Side-chain swaps in a nanobody designed against a DUF1858 domain-containing protein

The starting design was a 113-residue nanobody, modeled against a helical face of a DUF1858 domain-containing protein. All structures and effects on binding were computational calls from predicted interfaces, not measurements.

Target sequence: MEKVTADSSIIETVQMHPEIVNIFMQYGLGCIGCMAANFETIGQGAAAHGIDVEALIADINDCIAEVEGNDKKEAK

Starting nanobody: DVQLQASGGGSVQAGGSLRLSCVASQNSGSIFYMGWYRQVPGSQRERVALIAGGITVYAGSVEGRFTISRDNAKNSIYLQMNNLKPEDSAVYYCRARAHSSYWGQGTQVTVSS

Predicted starting complex, target first:
Amino acid sequence: MEKVTADSSIIETVQMHPEIVNIFMQYGLGCIGCMAANFETIGQGAAAHGIDVEALIADINDCIAEVEGNDKKEAK
Amino acid sequence: DVQLQASGGGSVQAGGSLRLSCVASQNSGSIFYMGWYRQVPGSQRERVALIAGGITVYAGSVEGRFTISRDNAKNSIYLQMNNLKPEDSAVYYCRARAHSSYWGQGTQVTVSS
């Protein structure tokens, strides 16, 4: 339930939400291991690559919400 | 400008199978994730299946019966629907999420007893 932020750990976030890997690839951050070795947080990695951190975080959170949203809205 | 072309809908008897296809006009490298959604009149559009980064997620009501898959070479996703039930009748929409969300026009699936 907790939203991902620019201060969120790269490794922990990807471990918890594997579905976001494509978002990193699309932003040009295709080597998660390389990013994690050089940067601890998502904001650090994005800033080092000149990426709009706010846009990246928004896309990440949208994906996580989409993956999680169905099972809470429809108790069947 | 992603355009989505969905196909494969139609009428089938309960217990039958259908395969929906959705082809995106833009290569898969620009799309974050894709999925299938459905809507019955008077209800909200609901997620049926989603494929993101190799992860697949299904609505509980279809798990074990539906399978989403992706063909990266054709920039397409598919929904294999087995053991169809009358409650699966709906308009099915495909979605591609890139910079924005793009939706197909929808394809009617009708399952009769």

Numbering ran sequentially along each chain, with no antibody scheme. In CDR1, the binder's Phe32 lay against target Ile23, Gln26, Tyr27 and Asp59, and its Tyr33 against Cys63 and Glu66. In CDR2, Ala52 and Ile55 covered target Glu19, while Leu50 and Val57 met Glu66 and Val67. CDR3 formed salt bridges from Arg95 to target Glu66 and from Arg97 to Asp59 and Asp62. Framework Tyr37 and Arg47 also hydrogen-bonded to target Glu66.

Round 1 tested F32W+Y33S+G53P+A59Y, and the prediction was a setback. No reliable pose emerged. Enlarging binder Phe32 while stripping the ring from Tyr33 may have spoiled the fit of CDR1, although the four swaps could not be separated.

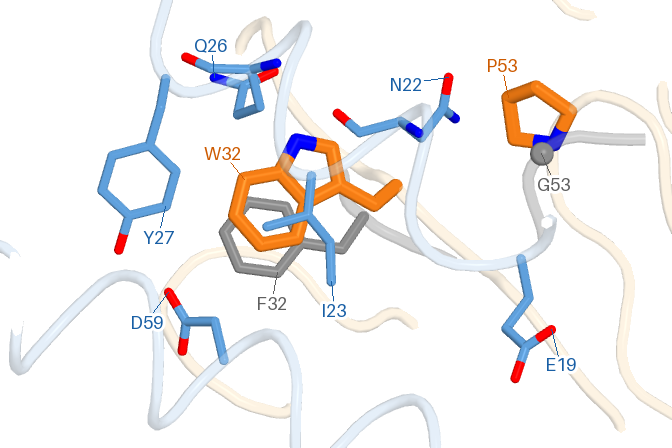
F32W and G53P overlaid on the earlier pose near target Glu19, Ile23 and Gln26, with old side chains gray, new ones orange and target residues blue. Each close-up shows one of several predicted models, with close polar atoms joined by dashes; a bond that most other predictions lack is treated as absent in the text.

In round 2, G29R+F32E+Y33N+G53F made the nanobody a poorer predicted binder than the current lead, again without a dependable pose. Both packing rings of CDR1 became polar, and binder Glu32 would have put a negative charge near target Asp59, a plausible source of repulsion.

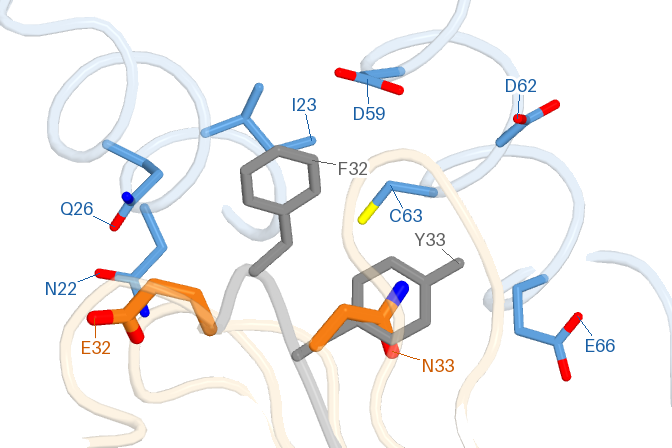
F32E and Y33N overlaid on the earlier pose near target Ile23, Asp59 and Glu66.

When I31F+Y33W+L50M+R97N was modeled in round 3, the complex was stabilized, and this variant became the current lead. Binder Trp33 kept the packing on target Cys63 and Glu66, and the longer Met50 reached Val67 as well as Glu66. Phe31 gained a backbone hydrogen bond to target Asn22, and His99 bonded to Asp59. These gains apparently outweighed losing the Arg97 salt bridges and the backbone bond from Ser30 to target Gln26.

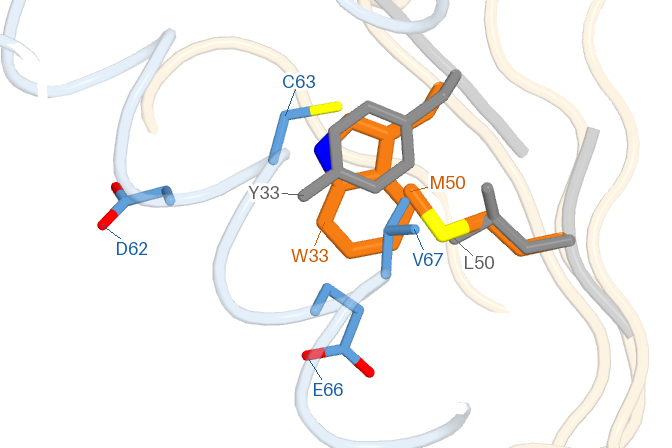
Y33W and L50M beside target Cys63, Glu66 and Val67.

Round 4, W33Y+M50L+G53N+I55V, was a large predicted setback that left the pose uncertain. Three of the swaps shrank binder side chains that had rested on target Cys63, Glu66, Val67, Pro18 or Glu19, so lost packing was a possible cause.

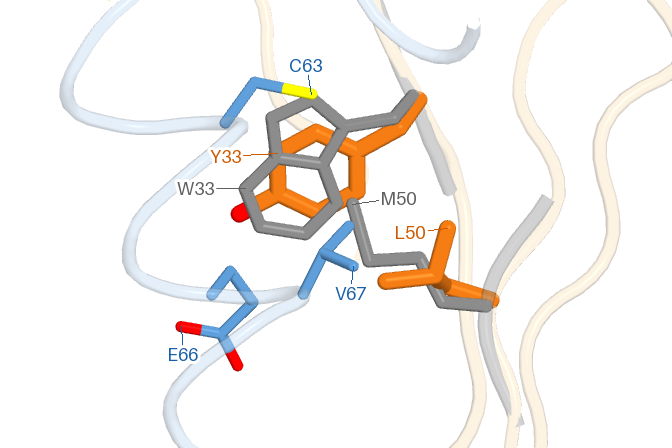
W33Y and M50L overlaid on the earlier pose near target Cys63, Glu66 and Val67.

In round 5, W33Y alone gave a much poorer predicted binder than the current lead, with no trustworthy pose. This swap could by itself have accounted for the previous result. Tyrosine had served in the starting design, so the need for the broader indole over target Cys63 and Glu66 seemed to depend on the surrounding sequence.

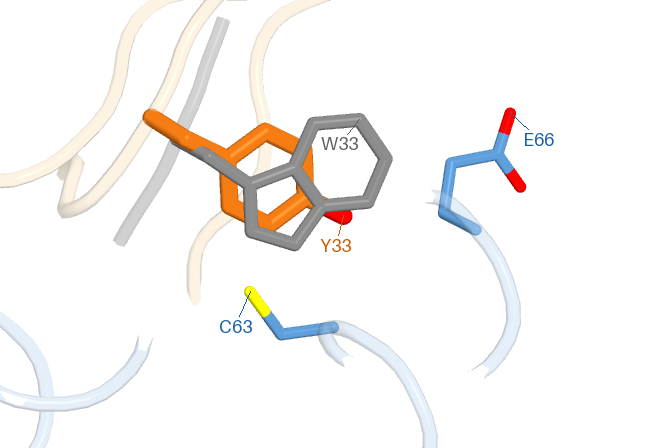
W33Y overlaid on the earlier pose near target Cys63 and Glu66.

With N97R+H99F in round 6, the modeled complex was stabilized, and both swaps were kept. Binder Arg97 restored the salt bridges to target Asp59 and Asp62, which Asn97 had not engaged. Phe99 gave up the histidine's hydrogen bond to Asp59 and packed on target Gln26 as well as Tyr27. The pose shifted, and binder Phe32 left Tyr27. A cation facing the acids and a ring facing the tyrosine both made chemical sense, but neither was tested alone.

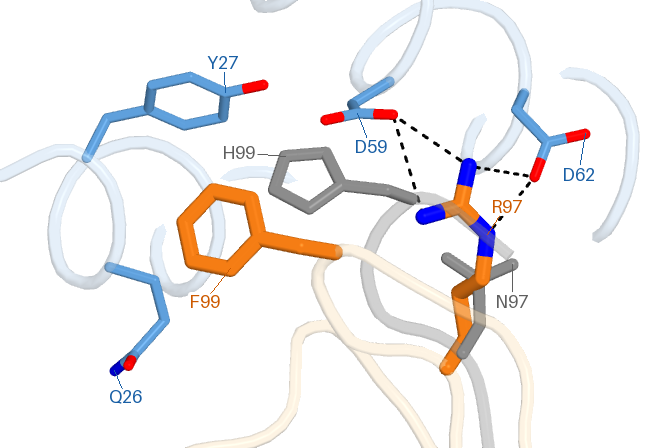
H99F and N97R beside target Gln26, Tyr27, Asp59 and Asp62.

Round 7, G53N, was a predicted improvement and was carried forward. Binder Gly53 had only grazed the target, whereas Asn53 hydrogen-bonded to the backbone of target Pro18 and packed on Glu19 and Val21. The pose shifted again, bringing binder Trp33 onto target Asp62 and breaking a backbone bond from Gly29 to Asn22. The small amide probably helped by anchoring a loosely held edge of the interface.

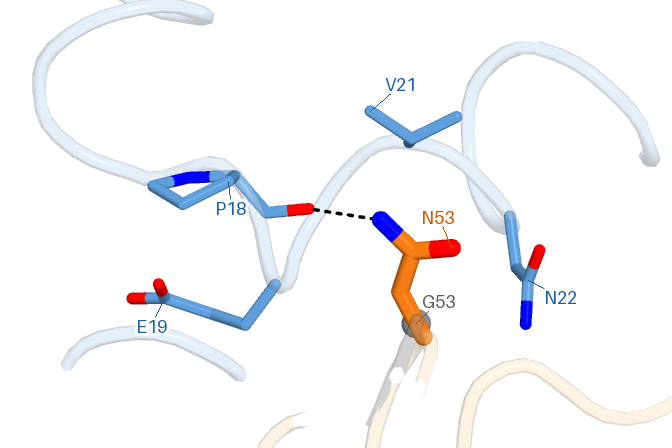
G53N beside target Pro18, Glu19, Val21 and Asn22.

In round 8, F32Q+N53H+I55V+R97Q made a far weaker predicted binder than the current lead, and the model could not place it with confidence. The swaps removed the binder's ring over target Ile23, its amide at Pro18 and its charge facing Asp59 and Asp62. Any of these could have contributed.

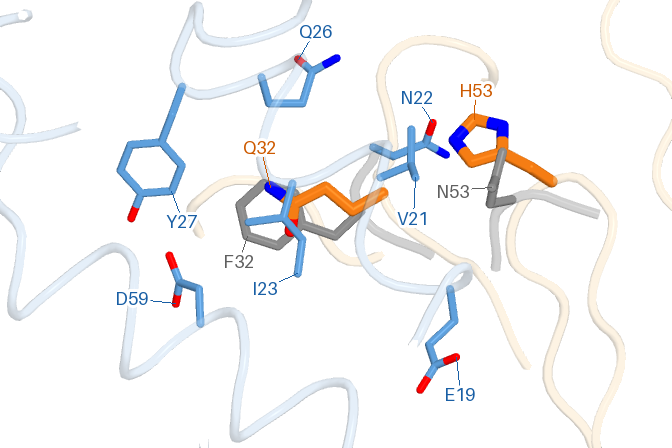
F32Q and N53H overlaid on the earlier pose near target Glu19, Val21, Ile23 and Gln26.

When F31N was modeled in round 9, the complex was strongly destabilized and had no reliable pose. Binder Phe31 had only brushed target Asn22, so direct contacts did not explain the loss. A hydrophobic residue here may have supported the shape of CDR1.

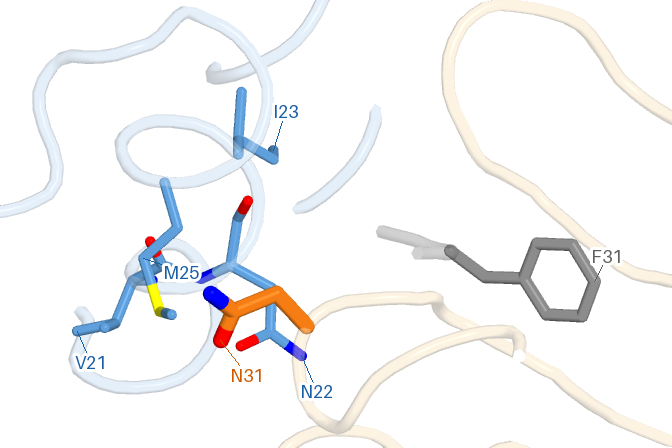
F31N overlaid on the earlier pose near target Val21, Asn22 and Met25.

Round 10 applied W33Y to the current lead, and the prediction was a large setback with an unresolved pose. Binder Trp33 by then spanned target Asp62, Cys63 and Glu66, and the smaller ring alone apparently could not hold that arrangement.

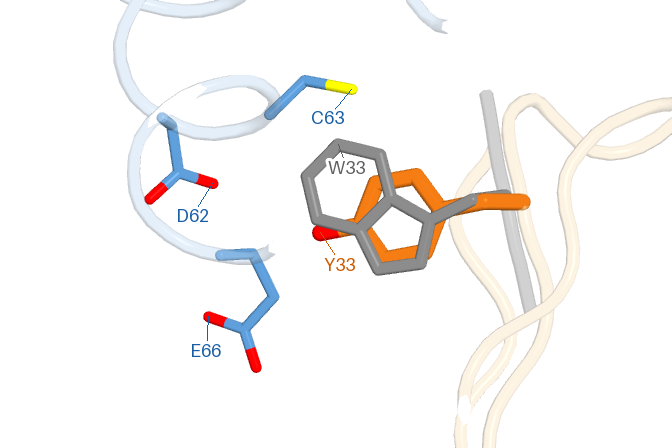
W33Y overlaid on the earlier pose near target Asp62, Cys63 and Glu66.

In round 11, W33Y+M34E+G54D+T56E produced a better predicted binder and replaced the current lead. Binder Tyr33 still packed on target Cys63 and Glu66, and its contact with Asp62 became a hydrogen bond. None of the new acidic residues touched the target consistently. Yet W33Y alone had fared badly on the same lead, so one or more of them made the difference, perhaps through loop conformation or overall charge.

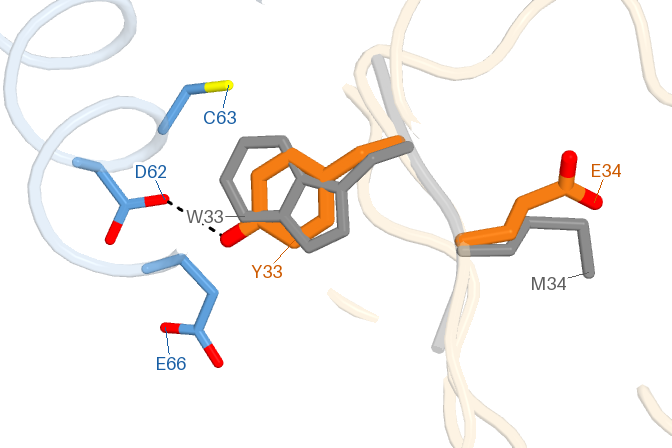
W33Y and M34E with target Asp62, Cys63 and Glu66.

With A52E+I55P in round 12, the modeled complex was strongly destabilized and its pose was doubtful. Both binder positions had packed on target Glu19. Glu52 would have set like charges together, and Pro55 could have distorted CDR2 while removing the isoleucine's packing.

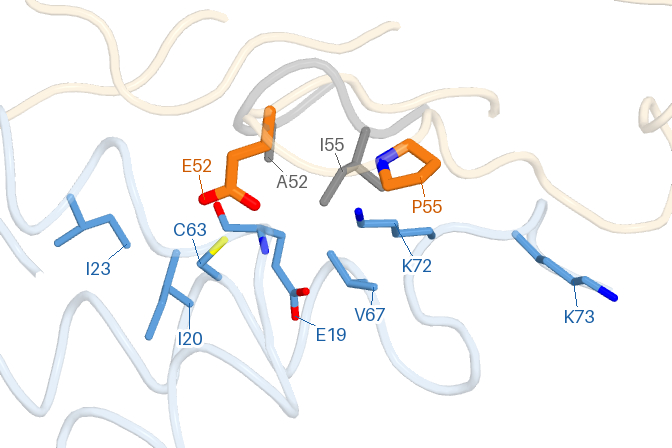
A52E and I55P overlaid on the earlier pose near target Glu19, Ile23 and Val67.

Round 13, S30T+N53A+I55V+E56I, was a large predicted setback without a dependable pose. Alanine could not reproduce the hydrogen bond from binder Asn53 to target Pro18. That loss was a likely contributor, given round 7, but it was not isolated here.

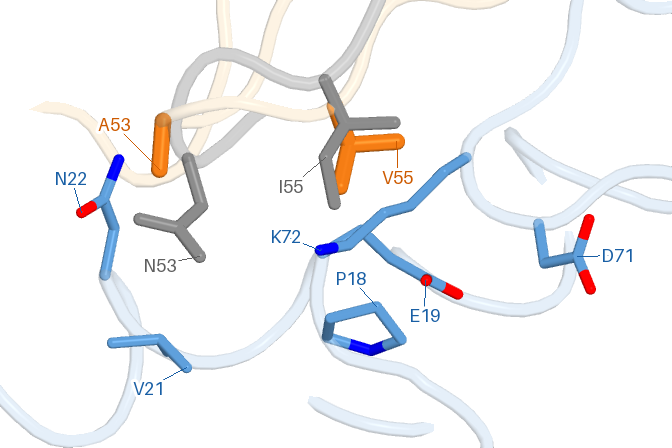
I55V and N53A overlaid on the earlier pose near target Pro18, Glu19 and Val21.

In round 14, F32L+Y33E+A59G+R95K gave a much poorer predicted binder than the current lead, and no pose could be trusted. Binder Glu33 would have sat between target Asp62 and Glu66, where repulsion was likely. Lys95 kept the positive charge but lacked the forked group that lets arginine pair closely with a carboxylate such as Glu66.

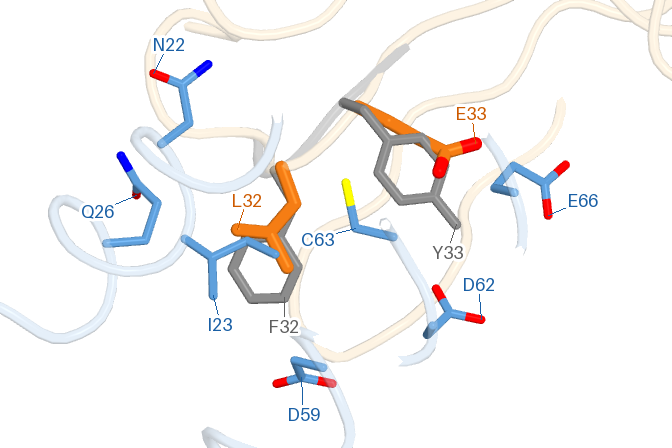
F32L and Y33E overlaid on the earlier pose near target Ile23, Asp62 and Glu66.

When F32L+Y33S+I55Y+F99L was modeled in round 15, the complex was strongly destabilized and could not be placed reliably. The binder lost the rings that had covered target Ile23, Gln26, Tyr27 and Cys63, and gained bulk near Pro18. The leucines may have been poor substitutes for flat aromatic faces, though neither was tried separately.

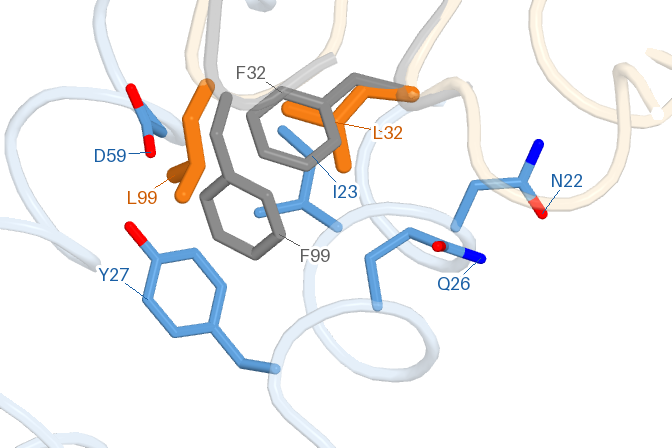
F32L and F99L overlaid on the earlier pose near target Ile23, Gln26 and Tyr27.

Round 16, G29S+M50L+I55V+E56I, was a neutral change in the prediction and was not adopted. Binder Leu50 still packed on target Glu66 and Val67, and Val55 on Pro18 and Glu19, while Ser29 stayed peripheral and Ile56 made no lasting contact. This tolerance suggested that I55V and E56I had not driven the loss in round 13.

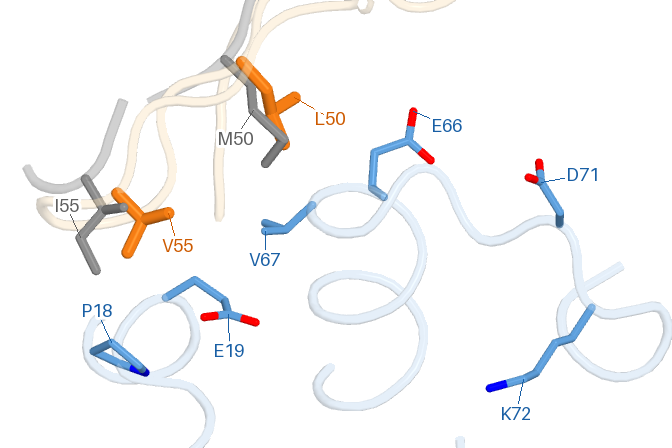
I55V and M50L beside target Pro18, Glu19, Glu66 and Val67.

In round 17, A52S made the nanobody a poorer predicted binder than the current lead. Binder Ser52 kept the packing on target Glu19 and added a hydrogen bond to its backbone, but neighboring Asn53 lost its own packing on Glu19. The new bond apparently did not repay that loss and the cost of burying a hydroxyl.

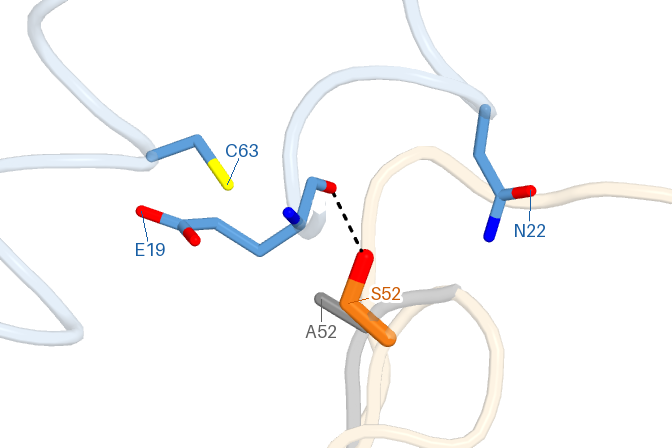
A52S beside target Glu19, Asn22 and Cys63.

The best design overall came from round 11 and differed from the start by I31F+M34E+L50M+G53N+G54D+T56E+H99F. Its predicted binding was far better than that of the starting design, although its interface was modeled with only moderate confidence.

Final nanobody: DVQLQASGGGSVQAGGSLRLSCVASQNSGSFFYEGWYRQVPGSQRERVAMIANDIEVYAGSVEGRFTISRDNAKNSIYLQMNNLKPEDSAVYYCRARAFSSYWGQGTQVTVSS

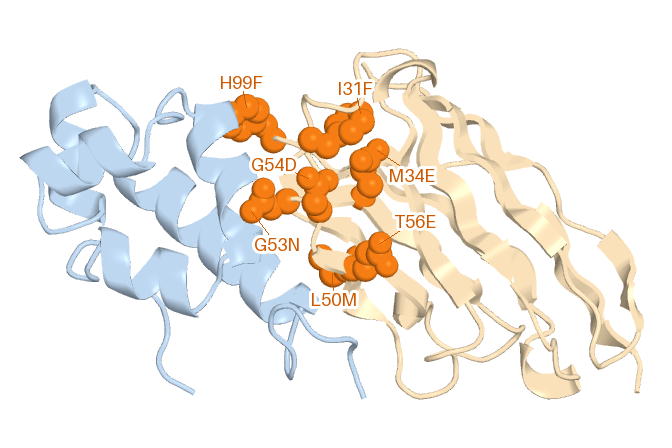
The final complex, with the target pale blue, the binder pale orange and side chains that differ from the start as orange spheres.

Overall, the predictions favored meeting the target's acidic Asp59, Asp62 and Glu66 with binder Arg95 and Arg97, supported by hydrogen bonds from Tyr37 and Arg47. They favored aromatic rings at binder positions 32 and 99 over target Ile23, Gln26 and Tyr27, and at position 33 over Cys63 and Glu66, where the choice of tryptophan or tyrosine depended on other swaps. Near target Pro18 and Glu19, they favored alanine at binder position 52 and asparagine at 53. Aliphatic side chains suited positions 50, 55 and 57, with some latitude at the first two. The predictions disfavored the polar swaps tried at binder positions 31 and 52 and, on evidence from combined swaps only, removing the interface rings or pointing acidic side chains at the target's own acids.